The target was a DUF4833 domain-containing protein from Dyadobacter.

Target sequence: MKALIMIGLLSIYGLGYNVLPKENLAKSFLMDTLPVPREIPNLLFYLQRDPDSNTICYTLNLDKNGLLNEKDPVKIFWVRYAGDGSRKELNYLQKKYAYGITVKADGKDHFEIKSVAYPRRTLHLKKNDSNKYQVRTTINDKECALQRVFIRITGGTPISPKVEYIELQGTDYTTGKMVVERVKV

Starting minibinder sequence: MTAFEKVRALLANKSLSQEEKGIRMAEILFNISEEEFDALIPEMEKALLDVDYRILRGMRKAARRLYRKYGDKEKYDRILGVAEVLEEALDQ

The predicted pose of the binder on its target:
């Protein structure tokens, strides 16, 4: 894991201290108070880092005619939920070391995707039974449609955060049940 | 001399203006290999206290000049990415 090289992970947005929990049972609701992206067209999955509400969204890269850009099929941007809700593209360092992906075509309507920060877990962009693209990967030994990546940060600095675990959340492709896996780092 | 040692020596050079330090830092970032850049990034945290907005201005100026001369978008984006991260650390 390149956690020590994740300079961009926290440095642009800081710790999400402008977002205050309003729940009566703060500890039991902290993870439930992070925003779920809404009205993000073609959202594949999103990534969040404790305690920052700013969210990285991974979306299909479609042209104005709805056709997939097969050379660059996934678009990545921040949504600044800790601030004004605006969107921002990844900078070079964030793309190279933290949140970027590499993509390789793997047959018709199928792309192999690897996260630059965690390349050991291969992701697959391919169509489901409803002919809609989703990102599939193994979570807890089950083939799942990936929904959320969560990074538990327990210390360090904004430039060099101490990551305790990464949590993958998705739905089992066969049963539709939610599946969660935590990967220690 | 490692890329980080070059950066530290540059920042410590009292005969250079801060803007000229920025220009020369951009040149270092442009000319080092990908392997040298990967090794430099973890060490840049130690250099944050020595960087100011005048250095960042010089870096961006030199990045534009280098792009006009060589057309290498990846190295241009490399320099701008470093400048942006340093600027946000300064804004903290």
């Amino acid at each position: 894991m390149k956690a020590l090289i994740m300079i961009g992970l926290l440095s642009i947005y800081g710790l999400g201290y402008n977002v205050l929990p309003k729940e009566n049972l703060a500890k039991s609701f902290l993870m439930d108070t992070l925003p779920v992206p809404r009205e993000i067209p073609n959202l594949l999955f999103y990534l969040q880092r404790d305690p920052d509400s700013n969210t990285i969204c991974y979306t299909l890269n479609l042209d104005k005619n709805g056709l997939l850009n097969e050379k660059d099929p996934v678009k990545i941007f921040w949504v600044r939920y800790a601030g004004d809700g605006s969107r921002k593209e990844l900078n070079y360092l964030q793309k190279k070391y933290a949140y970027g992906i590499t993509v390789k075509a793997d047959g018709k309507d199928h792309f192999e995707i690897k996260s630059v920060a965690y390349p050991r877990r291969t992701l697959h962009l391919k169509k489901n039974d409803s002919n809609k693209y989703q990102v599939r990967t193994t979570i807890n030994d089950k083939e799942c449609a990936l929904q959320r990546v969560f990074i538990r940060i327990t210390g360090g600095t904004p430039i060099s955060p101490k990551v305790e675990y990464i949590e993958l959340q998705g739905t089992d492709y066969t049963t539709g049940k939610m599946v969660v896996e935590r990967v220690k780092v | 001399m490692t890329a980080f040692e070059k950066v530290r020596a540059l920042l410590a050079n009292k005969s250079l203006s801060q803007e000229e330090k920025g220009i020369r830092m951009a040149e270092i970032l442009f000319n080092i290999s990908e392997e040298e850049f990967d090794a430099l990034i973890p060490e840049m945290e130690k250099a944050l206290l020595d960087v100011d907005y005048r250095i960042l201005r010089g870096m961006r100026k030199a990045a534009r000049r280098l792009y006009r001369k060589y057309g290498d978008k990846e190295k241009y984006d490399r320099i701008l990415g470093v400048a942006e991260v340093l600027e946000e650390a300064l804004d903290q």

All structures and binding outcomes described here were computed predictions, and none was measured by experiment.

## Candidate 1: position 78

Here Arg78→Glu sharply lowered predicted binding relative to the starting design, which remained the incumbent. Arg78, on binder helix 5, had rested against target Tyr92, whereas the mutant could not be placed on the target with confidence. Arginine offers an aromatic ring a long side chain and a flat, positive tip. Glutamate probably lost that fit while adding negative charge near the binder's own Glu74 and Asp77.

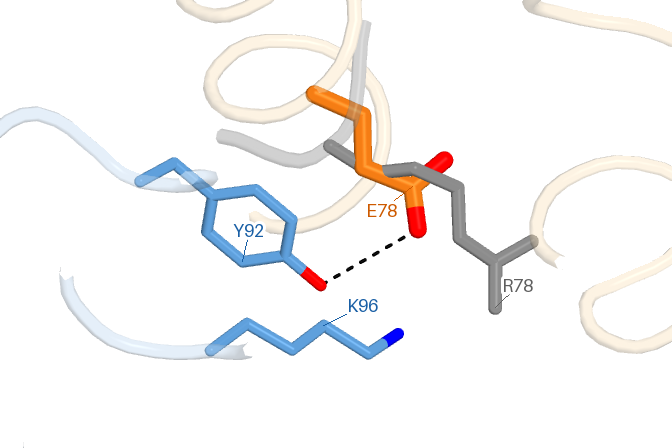
Arg78→Glu, with the old side chain in gray, the new one in orange, and target Tyr92 and Lys96 in blue. These views use one predicted model apiece and draw its polar contacts as dashes; the text follows the consensus of the predictions, so the two can differ.

## Candidate 2: position 37

Against the incumbent, Phe37→Leu won on predicted binding and was carried forward. Phe37, on binder helix 3, had touched Tyr92, Leu93, Lys96 and Tyr97 of a target helix. Leucine reached only Lys96 and Tyr97, but the binder shifted and its Ile41 gained contact with target Leu93. The smaller hydrophobic side chain may have let its neighbors settle more comfortably against that helix.

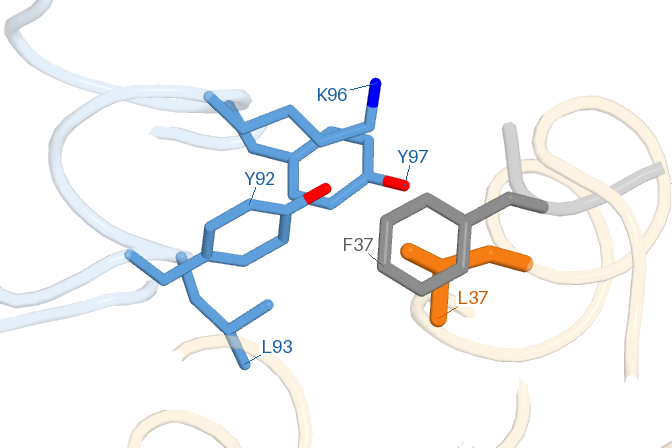
Phe37→Leu beside target Tyr92, Leu93, Lys96 and Tyr97.

## Candidate 3: position 77

Variant Asp77→Ser behaved in the model as a severely compromised binder and was set aside. Serine still touched target Tyr92 from helix 5, as aspartate had, although farther along the helix binder Glu88 lost contact with target Ile12. These small differences did not readily explain so large a decline.

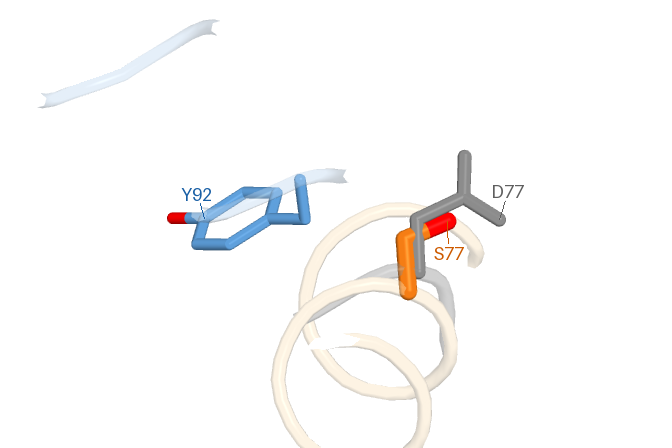
Asp77→Ser next to target Tyr92.

## Candidate 4: position 88

With Glu88→Leu installed, the binder was predicted to be inferior to the incumbent. Glu88, on helix 5, had lain against target Ile12. Leucine found no lasting partner, although binder Val85 picked up a contact with target Leu10. A hydrophobic neighbor on the target was apparently not enough to make this a good site for leucine, and glutamate stayed.

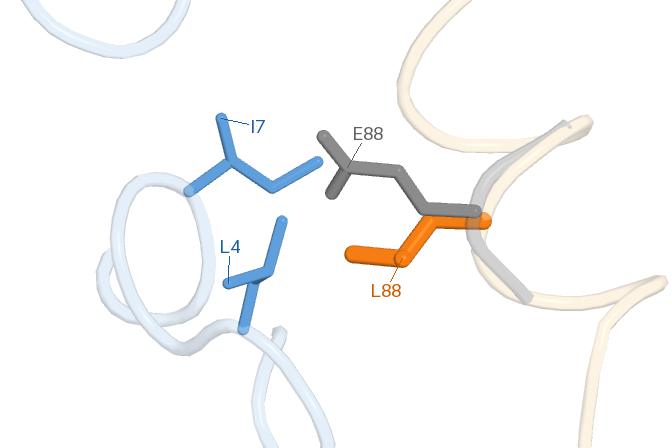
Glu88→Leu with target Leu4 and Ile7, the old binder superimposed on the new pose.

## Candidate 5: position 89

All told, the Ala89→Gly variant was expected to bind more weakly than the incumbent. Ala89, on helix 5, had made no consistent contact with the target. Glycine grazed target Ile12 in a shifted pose that also brought binder Glu45 against target Leu9. Alanine favors a helix and glycine tends to loosen one, so the cost may have arisen within the binder itself.

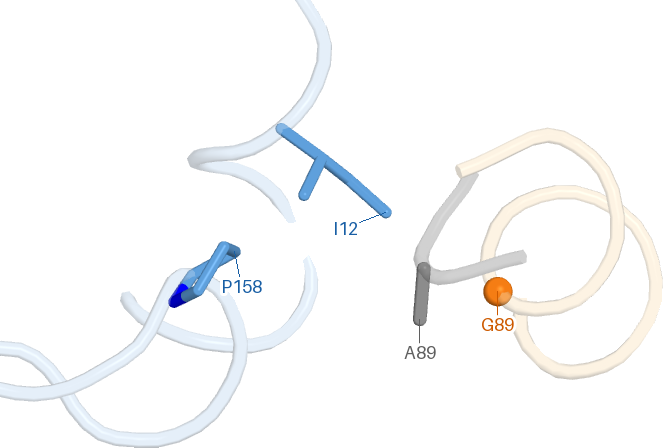
Ala89→Gly shown with target Ile12 and Pro158.

## Candidate 6: position 84

Here Glu84→Asn lowered predicted binding, and the incumbent stood. From helix 5, Glu84 had formed a salt bridge with target Lys88 and a hydrogen bond with target Asn91. Asparagine maintained neither. Being neutral and shorter, it presumably lacked both the charge to pair with the lysine and the reach to keep the hydrogen bond.

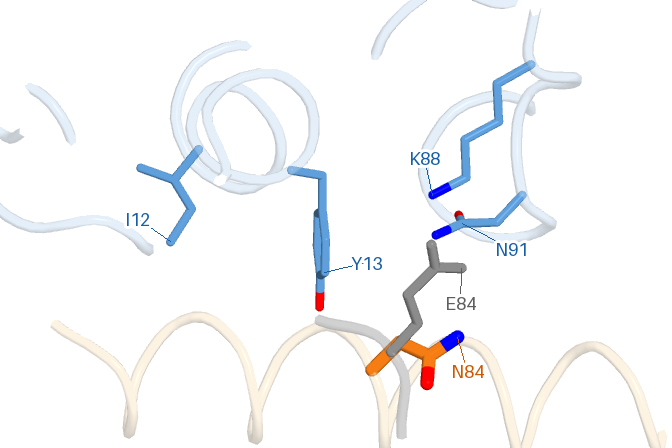
Glu84→Asn with target Ile12, Tyr13, Lys88 and Asn91.

## Candidate 7: positions 41 and 86

Against the incumbent, Ile41→Lys + Leu86→Met lost heavily on predicted binding. Ile41, on helix 3, had nestled among target Met6, Leu93 and Tyr97, while Leu86, on helix 5, had no regular target partner. No reliable arrangement of the complex emerged for the mutant. Putting a charge into that hydrophobic patch was a plausible cause, but neither mutation was tested alone.

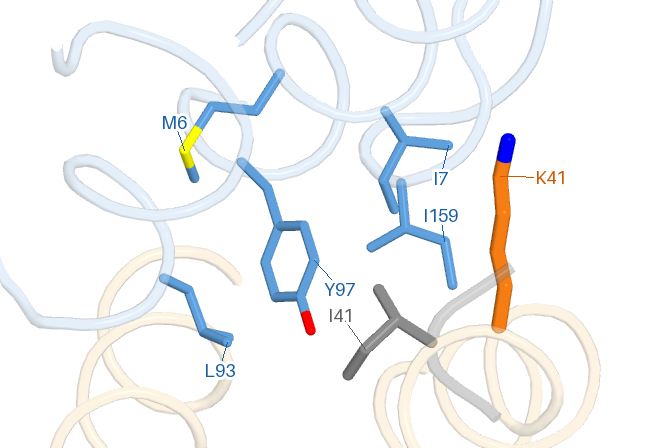
Ile41→Lys among target Met6, Ile7, Leu93, Tyr97 and Ile159.

## Candidate 8: positions 74 and 84

Variant Glu74→Met + Glu84→Asp was modelled as a weaker binder than the incumbent, and its pose shifted. Both sites lay on helix 5. Methionine preserved the contact of Glu74 with target Tyr92 but gave up the hydrogen bond. Aspartate kept the charge of Glu84, yet lost the salt bridge to target Lys88 and only brushed target Asn91, probably because it was shorter. The polar interactions lost at either site could have accounted for the result.

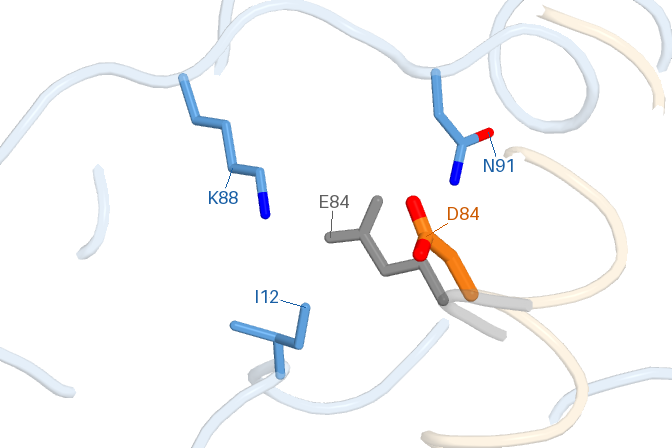
Glu84→Asp near target Ile12, Lys88 and Asn91.

## Candidate 9: position 78

With Arg78→Glu installed, this time alongside Leu37, the binder was predicted to be far inferior to the incumbent. Arg78 had still leaned on target Tyr92, and its replacement again left the binder's placement uncertain. The agreement with candidate 1 suggested that the preference for arginine over glutamate held whether position 37 carried phenylalanine or leucine.

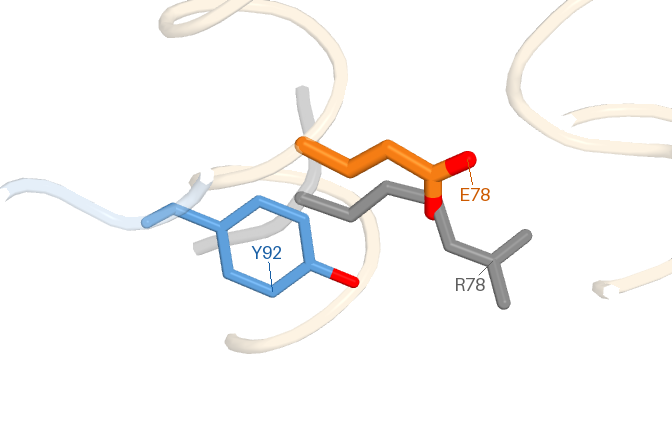
Arg78→Glu beside target Tyr92.

## Candidate 10: positions 37 and 84

All told, the Leu37→Phe + Glu84→Asp variant was computed to bind more weakly than the incumbent. Phenylalanine regained target Tyr92 and Leu93, but binder Ile41 and Val82 both lost contact with Leu93. Asp84 again made only a glancing contact with target Asn91, without the salt bridge to target Lys88. Candidate 2 had already favored leucine at position 37, so the reversal probably contributed, while the share due to aspartate remained unresolved.

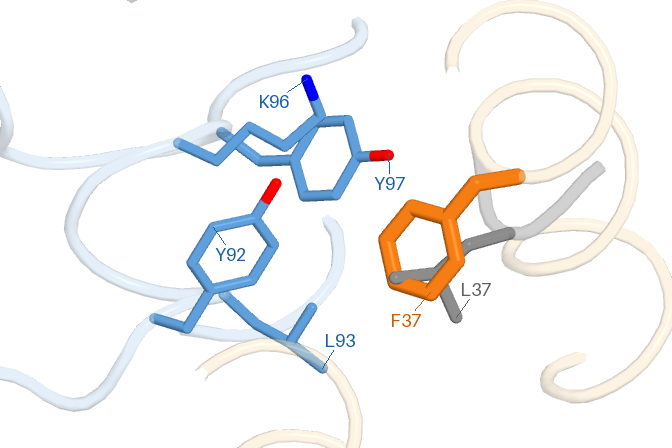
Leu37→Phe with target Tyr92, Leu93, Lys96 and Tyr97.

## Candidate 11: positions 45 and 92

Here Glu45→Arg + Gln92→Met greatly lowered predicted binding. Glu45, on helix 3, had hydrogen-bonded to Thr157 and touched Ile159 in a target loop, while Gln92, at the binder's C-terminus, had met target Leu15. The double mutant had no dependable pose. Arginine reversed the charge and replaced a hydrogen-bond acceptor with a bulkier donor, but this candidate alone could not separate the two mutations.

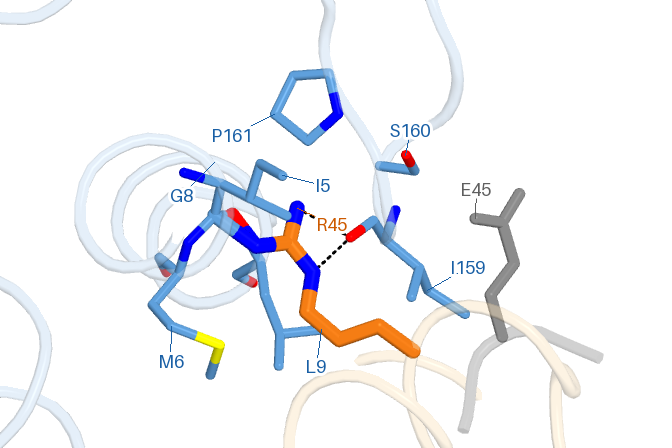
Glu45→Arg with target residues including Met6, Leu9, Ile159 and Ser160.

## Candidate 12: position 92

Against the incumbent, Gln92→Val lost on predicted binding. The binder's terminal residue exchanged target Leu15 for target Tyr13, and binder Glu88 parted from target Ile12. The short, branched valine may have fitted this stretch of the target differently, at the expense of the neighboring contact.

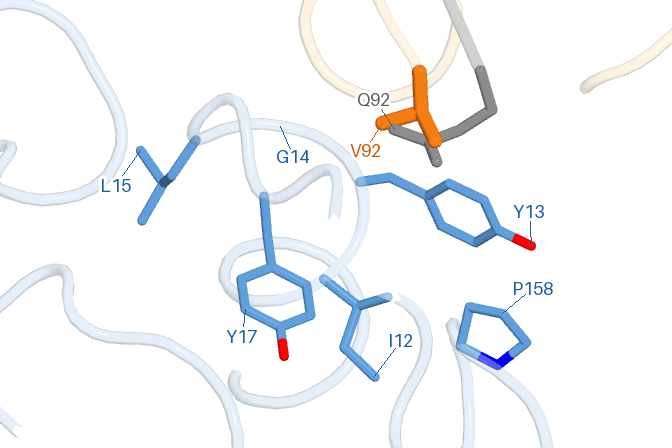
Gln92→Val with target residues including Ile12, Tyr13, Leu15 and Pro158.

## Candidate 13: position 92

Variant Gln92→Met behaved in the model as roughly equivalent to the incumbent, which was retained. Methionine lay against target Pro158 instead of target Leu15. Long and flexible like glutamine, it may have suited the terminus better than valine had. Its tolerance here also pointed to Glu45→Arg as the likely main liability in candidate 11.

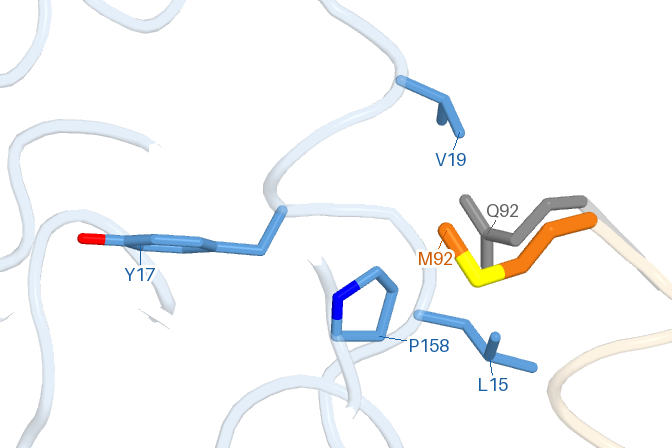
Gln92→Met near target Leu15, Tyr17, Val19 and Pro158.

## Candidate 14: position 85

With Val85→Gly installed, the binder was expected to be inferior to the incumbent. Val85, on helix 5, had sat against target Leu93. Glycine merely skimmed target Ile159, and binder Glu74 lost its packing against target Tyr92. Removing the side chain probably left Leu93 less well covered and made the binder helix more flexible.

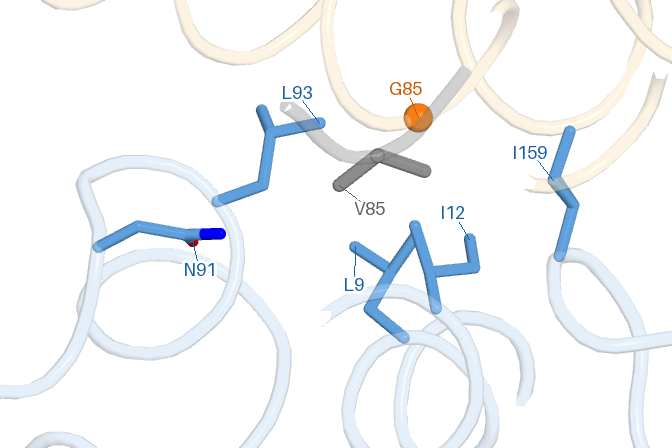
Val85→Gly with target Leu9, Ile12, Asn91, Leu93 and Ile159.

## Candidate 15: positions 82 and 85

All told, the Val82→Thr + Val85→Thr variant was predicted to bind much more strongly, and it became the incumbent. Both helix 5 valines had contacted target Leu93. Thr85 kept that contact, whereas Thr82 scarcely reached it. Elsewhere, binder Glu45 gained a hydrogen bond to target Ser160 while leaving target Ile159, and binder Ala89 came against target Pro158.

Threonine retains the branched shape of valine but replaces a methyl group with a hydroxyl. The pair may therefore have preserved enough bulk beside Leu93 while allowing a better fit to the target loop. Neither mutation was isolated, and their own contacts did not explain the size of the gain.

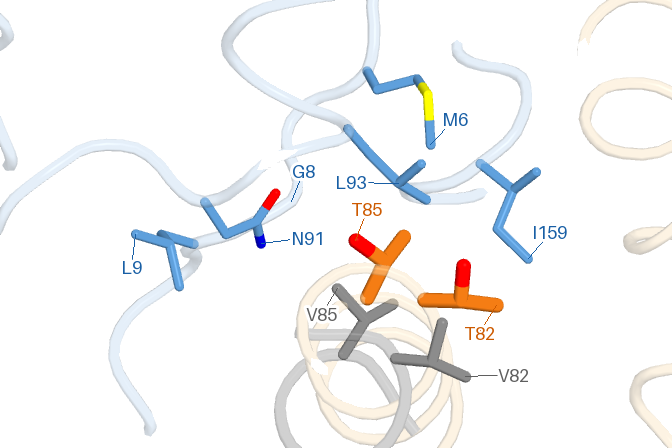
Val82→Thr + Val85→Thr with target residues including Leu9, Asn91, Leu93 and Ile159.

## The resulting design

The best design overall carried Phe37→Leu + Val82→Thr + Val85→Thr. Its predicted binding was far better than that of the starting design, and its interface was modelled with confidence.

Final sequence: MTAFEKVRALLANKSLSQEEKGIRMAEILFNISEEELDALIPEMEKALLDVDYRILRGMRKAARRLYRKYGDKEKYDRILGTAETLEEALDQ

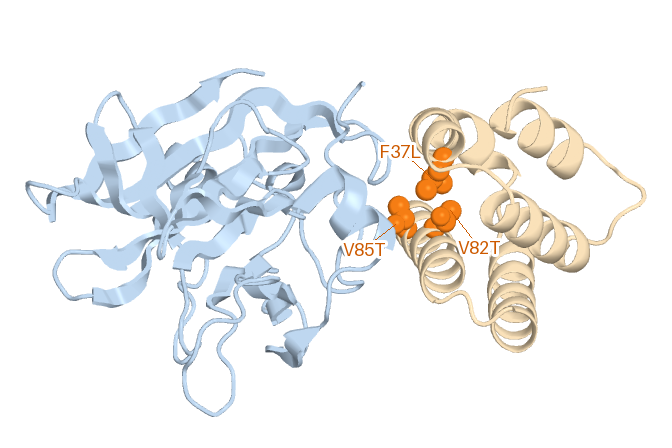
The whole final complex, with the target in pale blue, the binder in pale orange, and the side chains of binder Leu37, Thr82 and Thr85 as orange spheres.

## What the predictions favored

The predictions favored a binder whose helices 3 and 5 both engaged the target helix spanning Tyr92 to Tyr97. On helix 3, this meant medium-sized hydrophobic side chains, with Leu37 against target Lys96 and Ile41 against target Leu93 and Tyr97. On helix 5, Glu74, Asp77 and Arg78 gathered around target Tyr92, and a small branched residue at position 85 met target Leu93. Threonine did best there when paired with Thr82.

Acidic side chains supplied the polar links. Binder Glu84 appeared to need both its charge and its length to reach target Lys88 and Asn91, and Glu45 engaged the target loop at Thr157 and Ser160. Binder Glu34 formed a salt bridge with target Lys96 and binder Asp38 a hydrogen bond with target Tyr97, although neither was varied. Binder Leu48 met target Ile159, while binder Ala89 and Gln92 rested on target Pro158.

The predictions most strongly disfavored glutamate at binder position 78, serine at 77, and the double mutants that put a positive charge at 41 or 45. They also argued against phenylalanine at 37, a shorter side chain at 84, leucine at 88, valine at 92, and glycine at the helical positions 85 and 89.